Target, a gammaproteobacterial acyltransferase (possibly one domain of it): MTAIFPDVPFLMRLRGALYTLFVPKNKCGKNFQVSSNVVIKGVEYLFVGNDVYIGPNCVILLRNSLVLQDEVMIAPNCVIADGNHGLSGGSYRYAKGNNGPIFIGKGSWIAANCVILHTTKIGESTVIGAGSVISGDFKSNSIYVSHKPKKL

Starting minibinder, 65 residues: MELKSVEEAKDYIKEKFKDNESLLKQMARAAGSSGGLSAIKAFEETLNEDQKKAFQAFIKMVEKQ

In silico complex, binder last:
């Protein structure tokens, strides 16, 4: 039954509304569309604009801040994590690390299998190519691609 | 009980489920599963009548969006 009706717009809007139940009205825009198998932890740190799309199997782990401006599109299998672990007594498991905000500007497209790390700012109308692992600043109106495989 | 926006629907369902926030999180997980609308229906059947009515009203408001 459900295999006949995958991610139609209504179902994606229903997920978006449910995932943002506890996000304040002024931090959640209209038509937030979320595909299947998406994990969002730390929704109190989330700002989502209008017409944002999150593709299937994305994992979003927040401890600081994530801003997804209007018409941001996140393709499948992306990881967004705004924090990490430090080292304490030889162990990373419980040690606090660095946290830093993540900002993705209006109309930008994060292609499939990307990892967006803490302290990342992506400008407007910008593409982050598939398979990228990024942090830092990325200019508006740009297309960034991942490194091509090396022939041996 | 006429809802006029998705935001009002969110407030309504939060009020009706205020003593069971873990159930609200289960609601989101059911919606996110690969089971789609079948998983949502199965979750709906676990609710008492007041919760079910609130959830159905919420669904209808999202559908109209």
């Amino acid at each position: 039954m459900t295999a006949i009706f995958p991610d139609v717009p209504f179902l994606m809007r229903l997920r978006g509304a449910l995932y943002t139940l506890f996000v304040p009205k002024n931090k959640c825009g209209k038509n937030f569309q979320v595909s299947s198998n998406v994990v969002i932890k730390g929704v109190e740190y989330l700002f989502v604009g209008n017409d944002v799309y999150i593709g299937p199997n994305c994992v979003i782990l927040l401890r600081n801040s994530l801003v997804l401006q209007d018409e941001v599109m996140i393709a499948p299998n992306c990881v967004i994590a705004d924090g990490n672990h430090g080292l304490s007594g030889g162990s990373y498991r419980y040690a606090k690390g660095n946290n830093g905000p993540i900002f993705i500007g209006k109309g930008s497209w994060i292609a499939a299998n990307c990892v967006i790390l803490h302290t990342t700012k992506i400008g407007e109308s910008t593409v982050i190519g598939a398979g990228s692992v990024i942090s830092g600043d990325f200019k508006s109106n740009s297309i960034y691609v991942s490194h091509k495989p090396k022939k041996l | 009980m006429e809802l006029k926006s998705v935001e009002e629907a969110k407030d309504y369902i939060k009020e009706k489920f205020k003593d069971n926030e873990s159930l609200l999180k289960q609601m989101a997980r059911a919606a996110g599963s690969s089971g789609g609308l079948s998983a949502i229906k199965a979750f709906e059947e676990t609710l008492n009548e007041d919760q079910k009515k609130a959830f159905q009203a919420f669904i209808k408001m999202v559908e109209k969006q």

The site was a largely hydrophobic helical stretch of the target, including Phe10, Leu14, Ala17, Leu18 and Tyr19, followed by Leu21 and Phe22 in a loop. Target Arg13, Arg15, Thr20 and Asn37 offered hydrogen bonds. All structures and binding changes here came from computer prediction, with no laboratory measurement. Each variant was compared with the parent sequence, meaning the best design up to that point.

Gly32Tyr/Ser33Trp/Val62Trp sent computed binding sharply down, leaving no reliable pose. Gly32, in helix 2, had made a backbone-to-backbone hydrogen bond with target Asn37, and Ser33 had only grazed the target. Val62, in helix 4, had rested against target Phe10, Arg13 and Leu14. Three large aromatics may have crowded these close approaches.

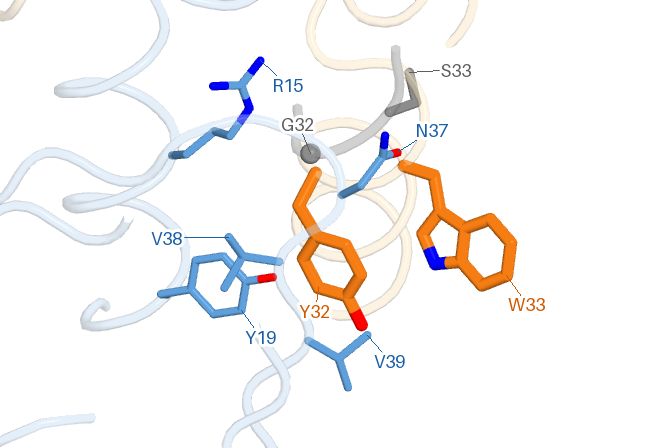
Gly32Tyr and Ser33Trp near target Arg15, Tyr19 and Asn37, with old side chains gray, new ones orange and target residues blue. In every panel, a dashed line is a polar contact in that particular model; the description keeps to bonds found in a majority of the models.

With Leu24Glu/Ser38Asp/Phe55Leu, the modelled interaction became much weaker and the binder could not be placed with confidence. Only Leu24 had made a steady contact, with target Leu21. A carboxylate there was plausibly a poor partner for leucine, though the other substitutions could have disturbed the binder's fold.

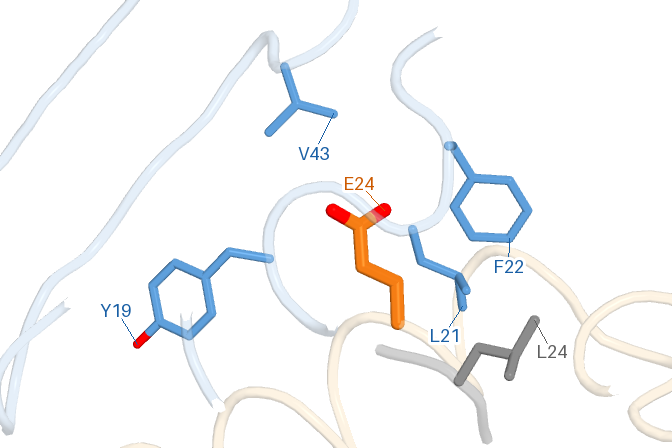
Leu24Glu beside target Tyr19, Leu21 and Phe22.

Lys14Ala/Leu37Phe/Ile40Leu was predicted to destabilize the complex. In helix 3, Phe37 reached target Val8 and Phe10, and Leu40 kept the contact with target Leu14. In helix 1, however, Ala14 touched only target Phe22, whereas lysine had also lain against target Leu21 and hydrogen-bonded to its backbone. That loss may have outweighed the gains, which included new hydrogen bonds to target Thr20 and Arg15.

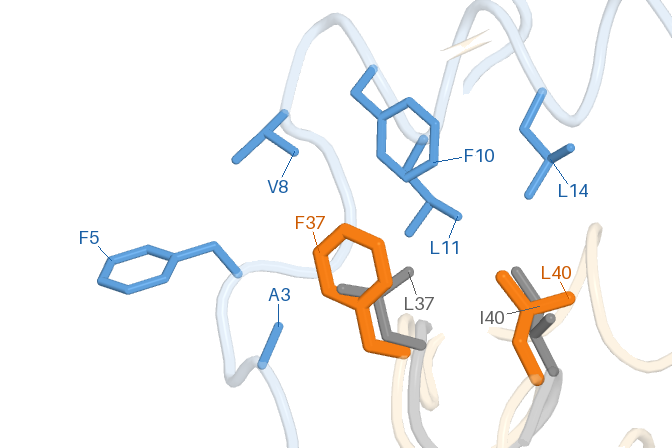
Leu37Phe and Ile40Leu with target Val8, Phe10, Leu11 and Leu14.

Computed binding also fell with Lys10Ile/Lys14Phe/Ile59Trp, and the binder docked differently. Ile10 now met target Leu18, Tyr19 and Phe22, Phe14 lay along the target helix, and position 59 moved from target Phe10 to Leu21. Neither replacement for lysine could supply the former side-chain hydrogen bonds to target Thr20 and Leu21, which may have helped set the original orientation.

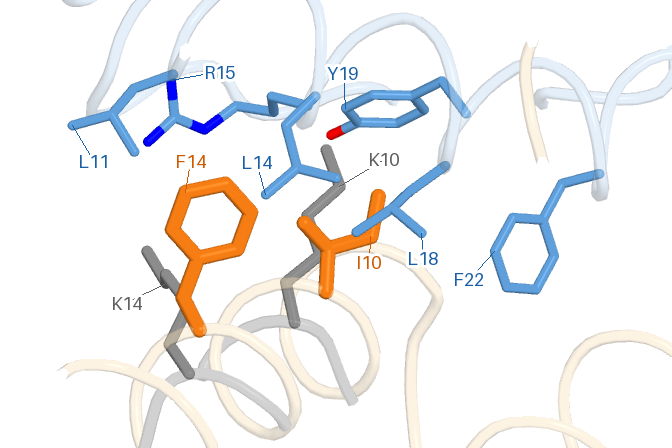
Lys10Ile and Lys14Phe near target Leu14, Leu18, Tyr19 and Phe22, with the old binder laid onto the new pose.

Asp11Glu/Phe58Leu/Lys64Glu strengthened the modelled interaction and became the parent sequence. Leu58 touched the same target residues as phenylalanine had (Leu14, Ala17 and Leu18), while positions 11 and 64 made no lasting target contact before or after. The Ser33 backbone gained a hydrogen bond to target Arg15. The smaller leucine may have let the helices settle more comfortably, but its contribution was not isolated.

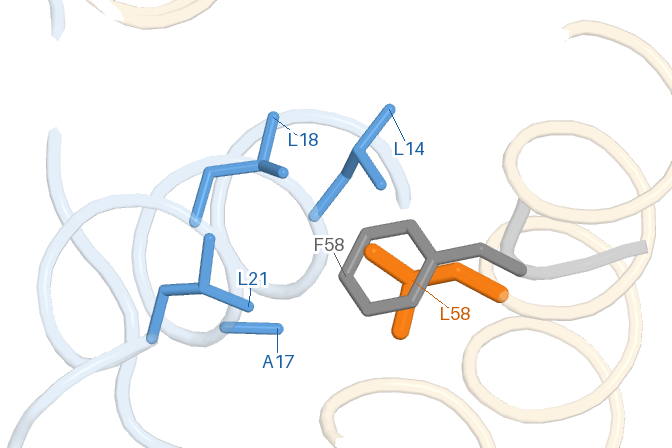
Phe58Leu against target Leu14, Ala17, Leu18 and Leu21.

Glu7Asp/Leu37Ile/Glu63Arg left computed binding essentially unchanged, so the parent sequence stayed. Position 7 still touched target Lys25, and positions 37 and 63 still touched target Phe10. The charge reversal at 63 suggested that this contact relied more on the side chain's hydrocarbon portion than on its tip.

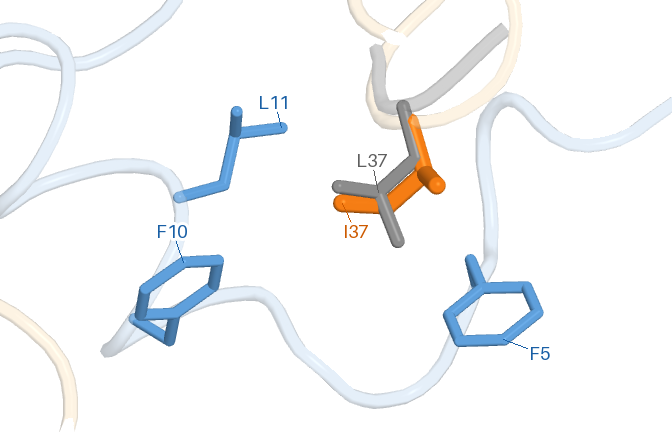
Leu37Ile near target Phe5, Phe10 and Leu11.

Ala28Ile/Phe43Gln was predicted to destabilize the complex severely, and no dependable pose emerged. Neither Ala28, in helix 2, nor Phe43, in helix 3, had steadily touched the target in this parent sequence, so the contacts did not explain the result.

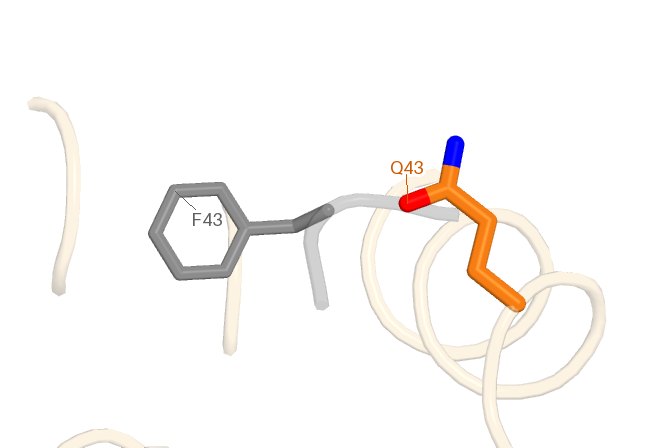
Phe43Gln, with the variant laid onto the earlier design's pose and no target residue close enough to draw.

Gly32Lys/Gly36Ala/Leu58Phe made the modelled interaction far weaker, again without a trustworthy pose. It removed the glycine bonded to target Asn37 and a loop glycine that brushed target Leu11 and Arg15, while restoring the ring over target Leu14, Ala17 and Leu18. Glycine permits tight approaches and unusual backbone angles, and either could have mattered here.

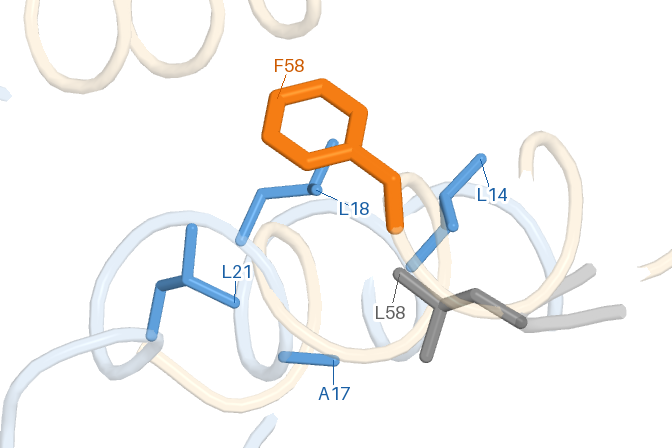
Leu58Phe near target Leu14, Ala17 and Leu18, with the variant laid onto the earlier design's pose.

Glu7Leu/Gly32Leu/Glu63Tyr brought a large drop in computed binding. Positions 7 and 63 kept their partners, target Lys25 and Phe10, although Leu7 offered the lysine no opposite charge. Leu32 retained the backbone bond to target Asn37 and added contacts with target Arg15 and Tyr19. Yet Ala31 lost target Leu18, and Ser33 lost its bond to target Arg15, suggesting that the extra bulk displaced its neighbours.

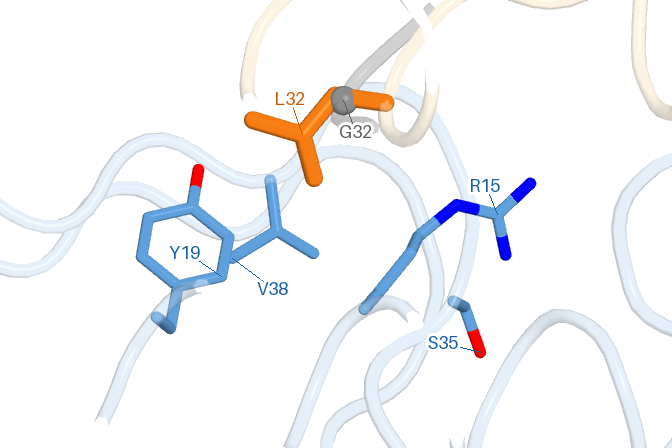
Gly32Leu beside target Arg15 and Tyr19.

Met27Leu/Ala28Ile was predicted to stabilize the complex and was carried forward. Leu27 only skimmed target Leu18, which methionine had packed against, but Ile28 reached target Tyr19. Leu24 picked up target Leu21 and Phe55 picked up target Leu14, while Ala31 and Ile40 lost packing on target Leu18 and Leu14, respectively. The hydrophobic face seemed to have shifted to a better fit. Ile28 had also been in the much weaker variant with Gln43, so its effect apparently depended on its surroundings.

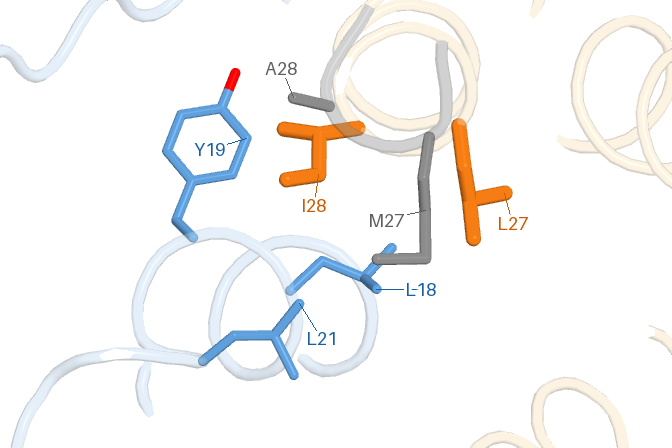
Ala28Ile and Met27Leu facing target Leu18, Tyr19 and Leu21.

After Leu27Glu/Ala31Val/Gly32Pro, computed binding went down steeply. Positions 27 and 31 left the target, and the backbone bonds to target Arg15 and Asn37 from 31 and 32 disappeared. Pro32 lay against target Leu14, Arg15 and Leu18 instead. Binder Lys25 and Arg29 gained contacts, but Leu24, Ile28 and Phe55 lost theirs. Proline, which is rigid and lacks an amide hydrogen, may have distorted this end of helix 2.

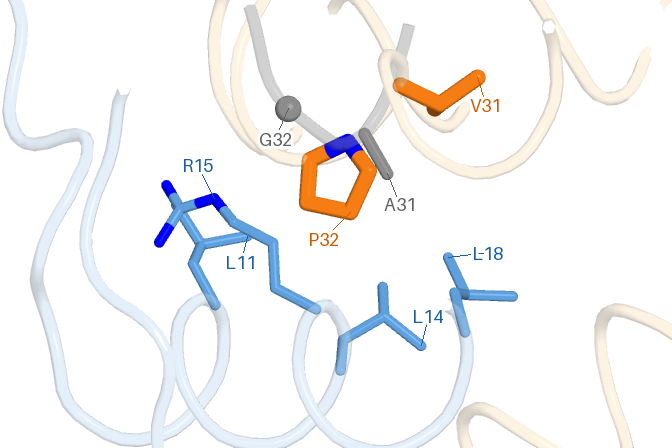
Gly32Pro and Ala31Val near target Leu14, Arg15 and Leu18, with the old binder laid onto the new pose.

The modelled interaction was also much weaker with Leu27His/Gln65Lys. His27 gave up the light touch on target Leu18, and Phe55 shifted from target Leu14 to Leu18. The terminal residue went from grazing target Lys30 and Asn31 to grazing target Arg13, an unpromising neighbour for lysine. Together with the Glu27 variant, this hinted that position 27 needed a nonpolar residue, perhaps to support the binder's own packing.

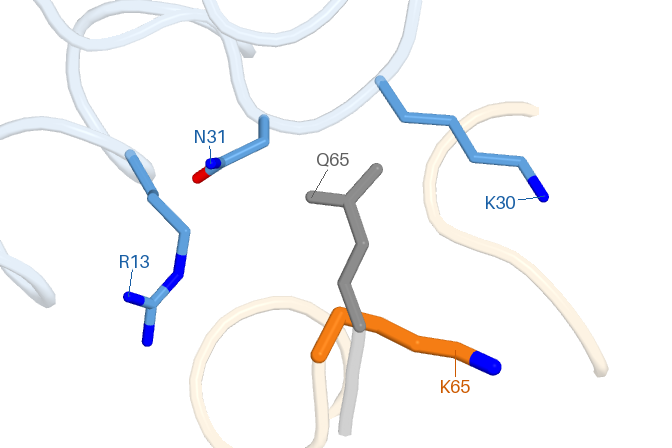
Gln65Lys with target Arg13, Lys30 and Asn31.

Ser33Leu/Leu37Lys/Leu58Phe was predicted to be strongly destabilizing. Leu33 preserved the backbone bond to target Arg15. Phe58 added target Leu21 to its partners and Leu27 gained target Leu18, but Ile13 lost target Leu21 and Phe55 lost target Leu14. The ring may have pushed those neighbours aside, and Lys37 put a charge near hydrophobic target Leu11.

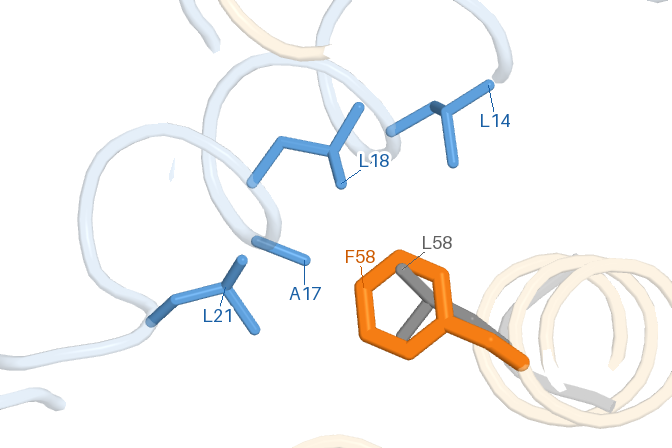
Leu58Phe among target Leu14, Ala17, Leu18 and Leu21.

Ile28Leu/Ala31Arg/Leu37Met lowered computed binding greatly and changed the pose. None of the three positions held on to the target: Ile28 had packed against target Tyr19, Ala31 had bonded through its backbone to target Arg15, and Leu37 had brushed target Phe10 and Leu11. A long, positive side chain so near target Arg15 was one plausible cause.

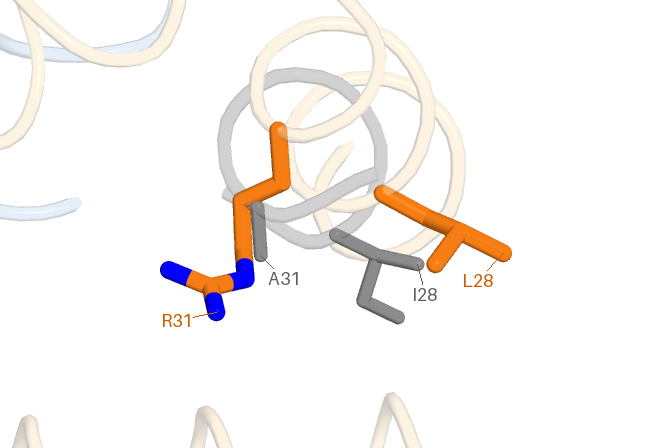
Ile28Leu and Ala31Arg, with the old binder laid onto the new pose and no target residue close enough to draw.

With Ile13Leu/Phe43Gln/Asp50Glu, computed binding went up, giving a new parent sequence. Leu13 touched target Leu21 just as isoleucine had, and positions 43 and 50 stayed off the interface, so the contacts offered no clear explanation. Leucine and glutamate favor helices more than isoleucine and aspartate do, which may have helped. Gln43 and Ile28, costly together earlier, were compatible in this background.

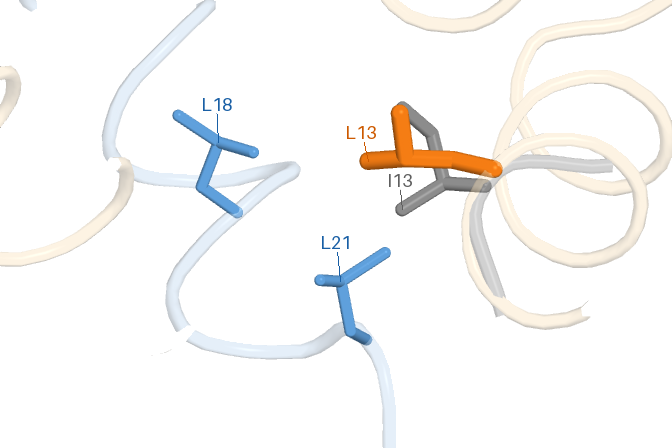
Ile13Leu next to target Leu18 and Leu21.

Ile40His/Ile59Leu/Val62Ile weakened the modelled interaction drastically, and no credible pose remained. Ile40 had lightly touched target Leu11 and Leu14, while Ile59 and Val62 had both covered target Phe10 and Leu14. A polar ring may have been unwelcome at 40, or even modest reshaping of helix 4 may have spoiled a snug fit.

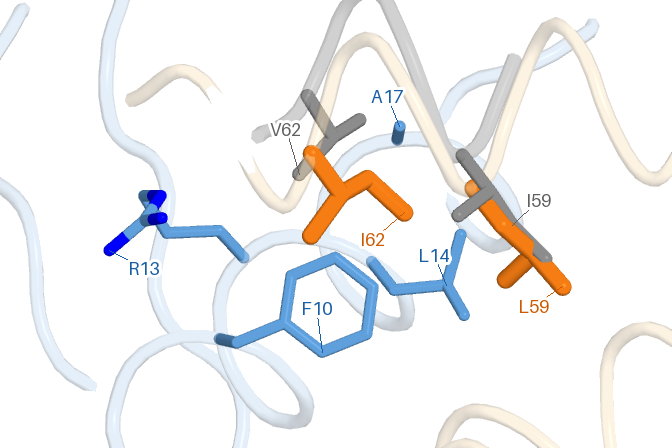
Val62Ile and Ile59Leu near target Phe10, Arg13 and Leu14, with the variant laid onto the earlier design's pose.

The best design combined Asp11Glu/Phe58Leu/Lys64Glu, Met27Leu/Ala28Ile and Ile13Leu/Phe43Gln/Asp50Glu. Its predicted binding was far stronger than the start's, and its interface was modelled with confidence.

Final sequence: MELKSVEEAKEYLKEKFKDNESLLKQLIRAAGSSGGLSAIKAQEETLNEEQKKAFQALIKMVEEQ

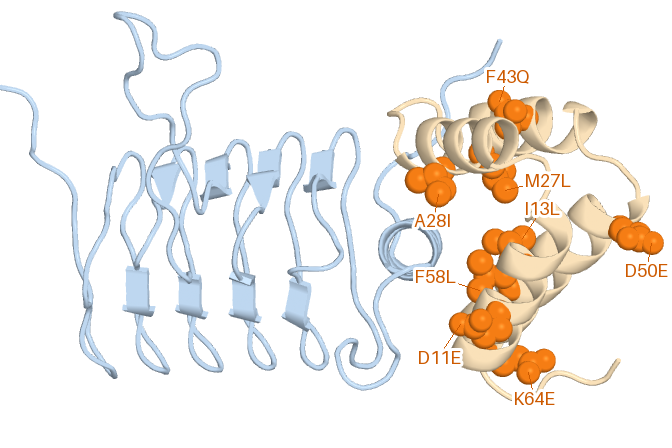
The whole final complex, with the target pale blue, the binder pale orange and side chains that differ from the start as orange spheres.

The predictions favored a closely fitted, mostly aliphatic surface. Binder Phe55, Leu58, Ile59 and Val62 covered target Phe10, Leu14, Ala17 and Leu18. Binder Ile28 met target Leu18 and Tyr19, while binder Leu13 and Leu24 met target Leu21. Polar anchors bordered this patch: binder Lys10 and Lys14 hydrogen-bonded to target Thr20 and the Leu21 backbone, and the backbone of binder Ala31, Gly32 and Ser33 engaged target Arg15 and Asn37.

Since substitutions always came in groups, preferences at single positions remained inferences. The predictions favored keeping both lysines, small residues at 31 to 33 (especially glycine at 32), leucine at 58, and nonpolar side chains at 24, 27, 37 and 40. They argued against putting charges on the hydrophobic face or adding bulk at 32 and 62, and extra contacts from a larger side chain repeatedly came with losses elsewhere.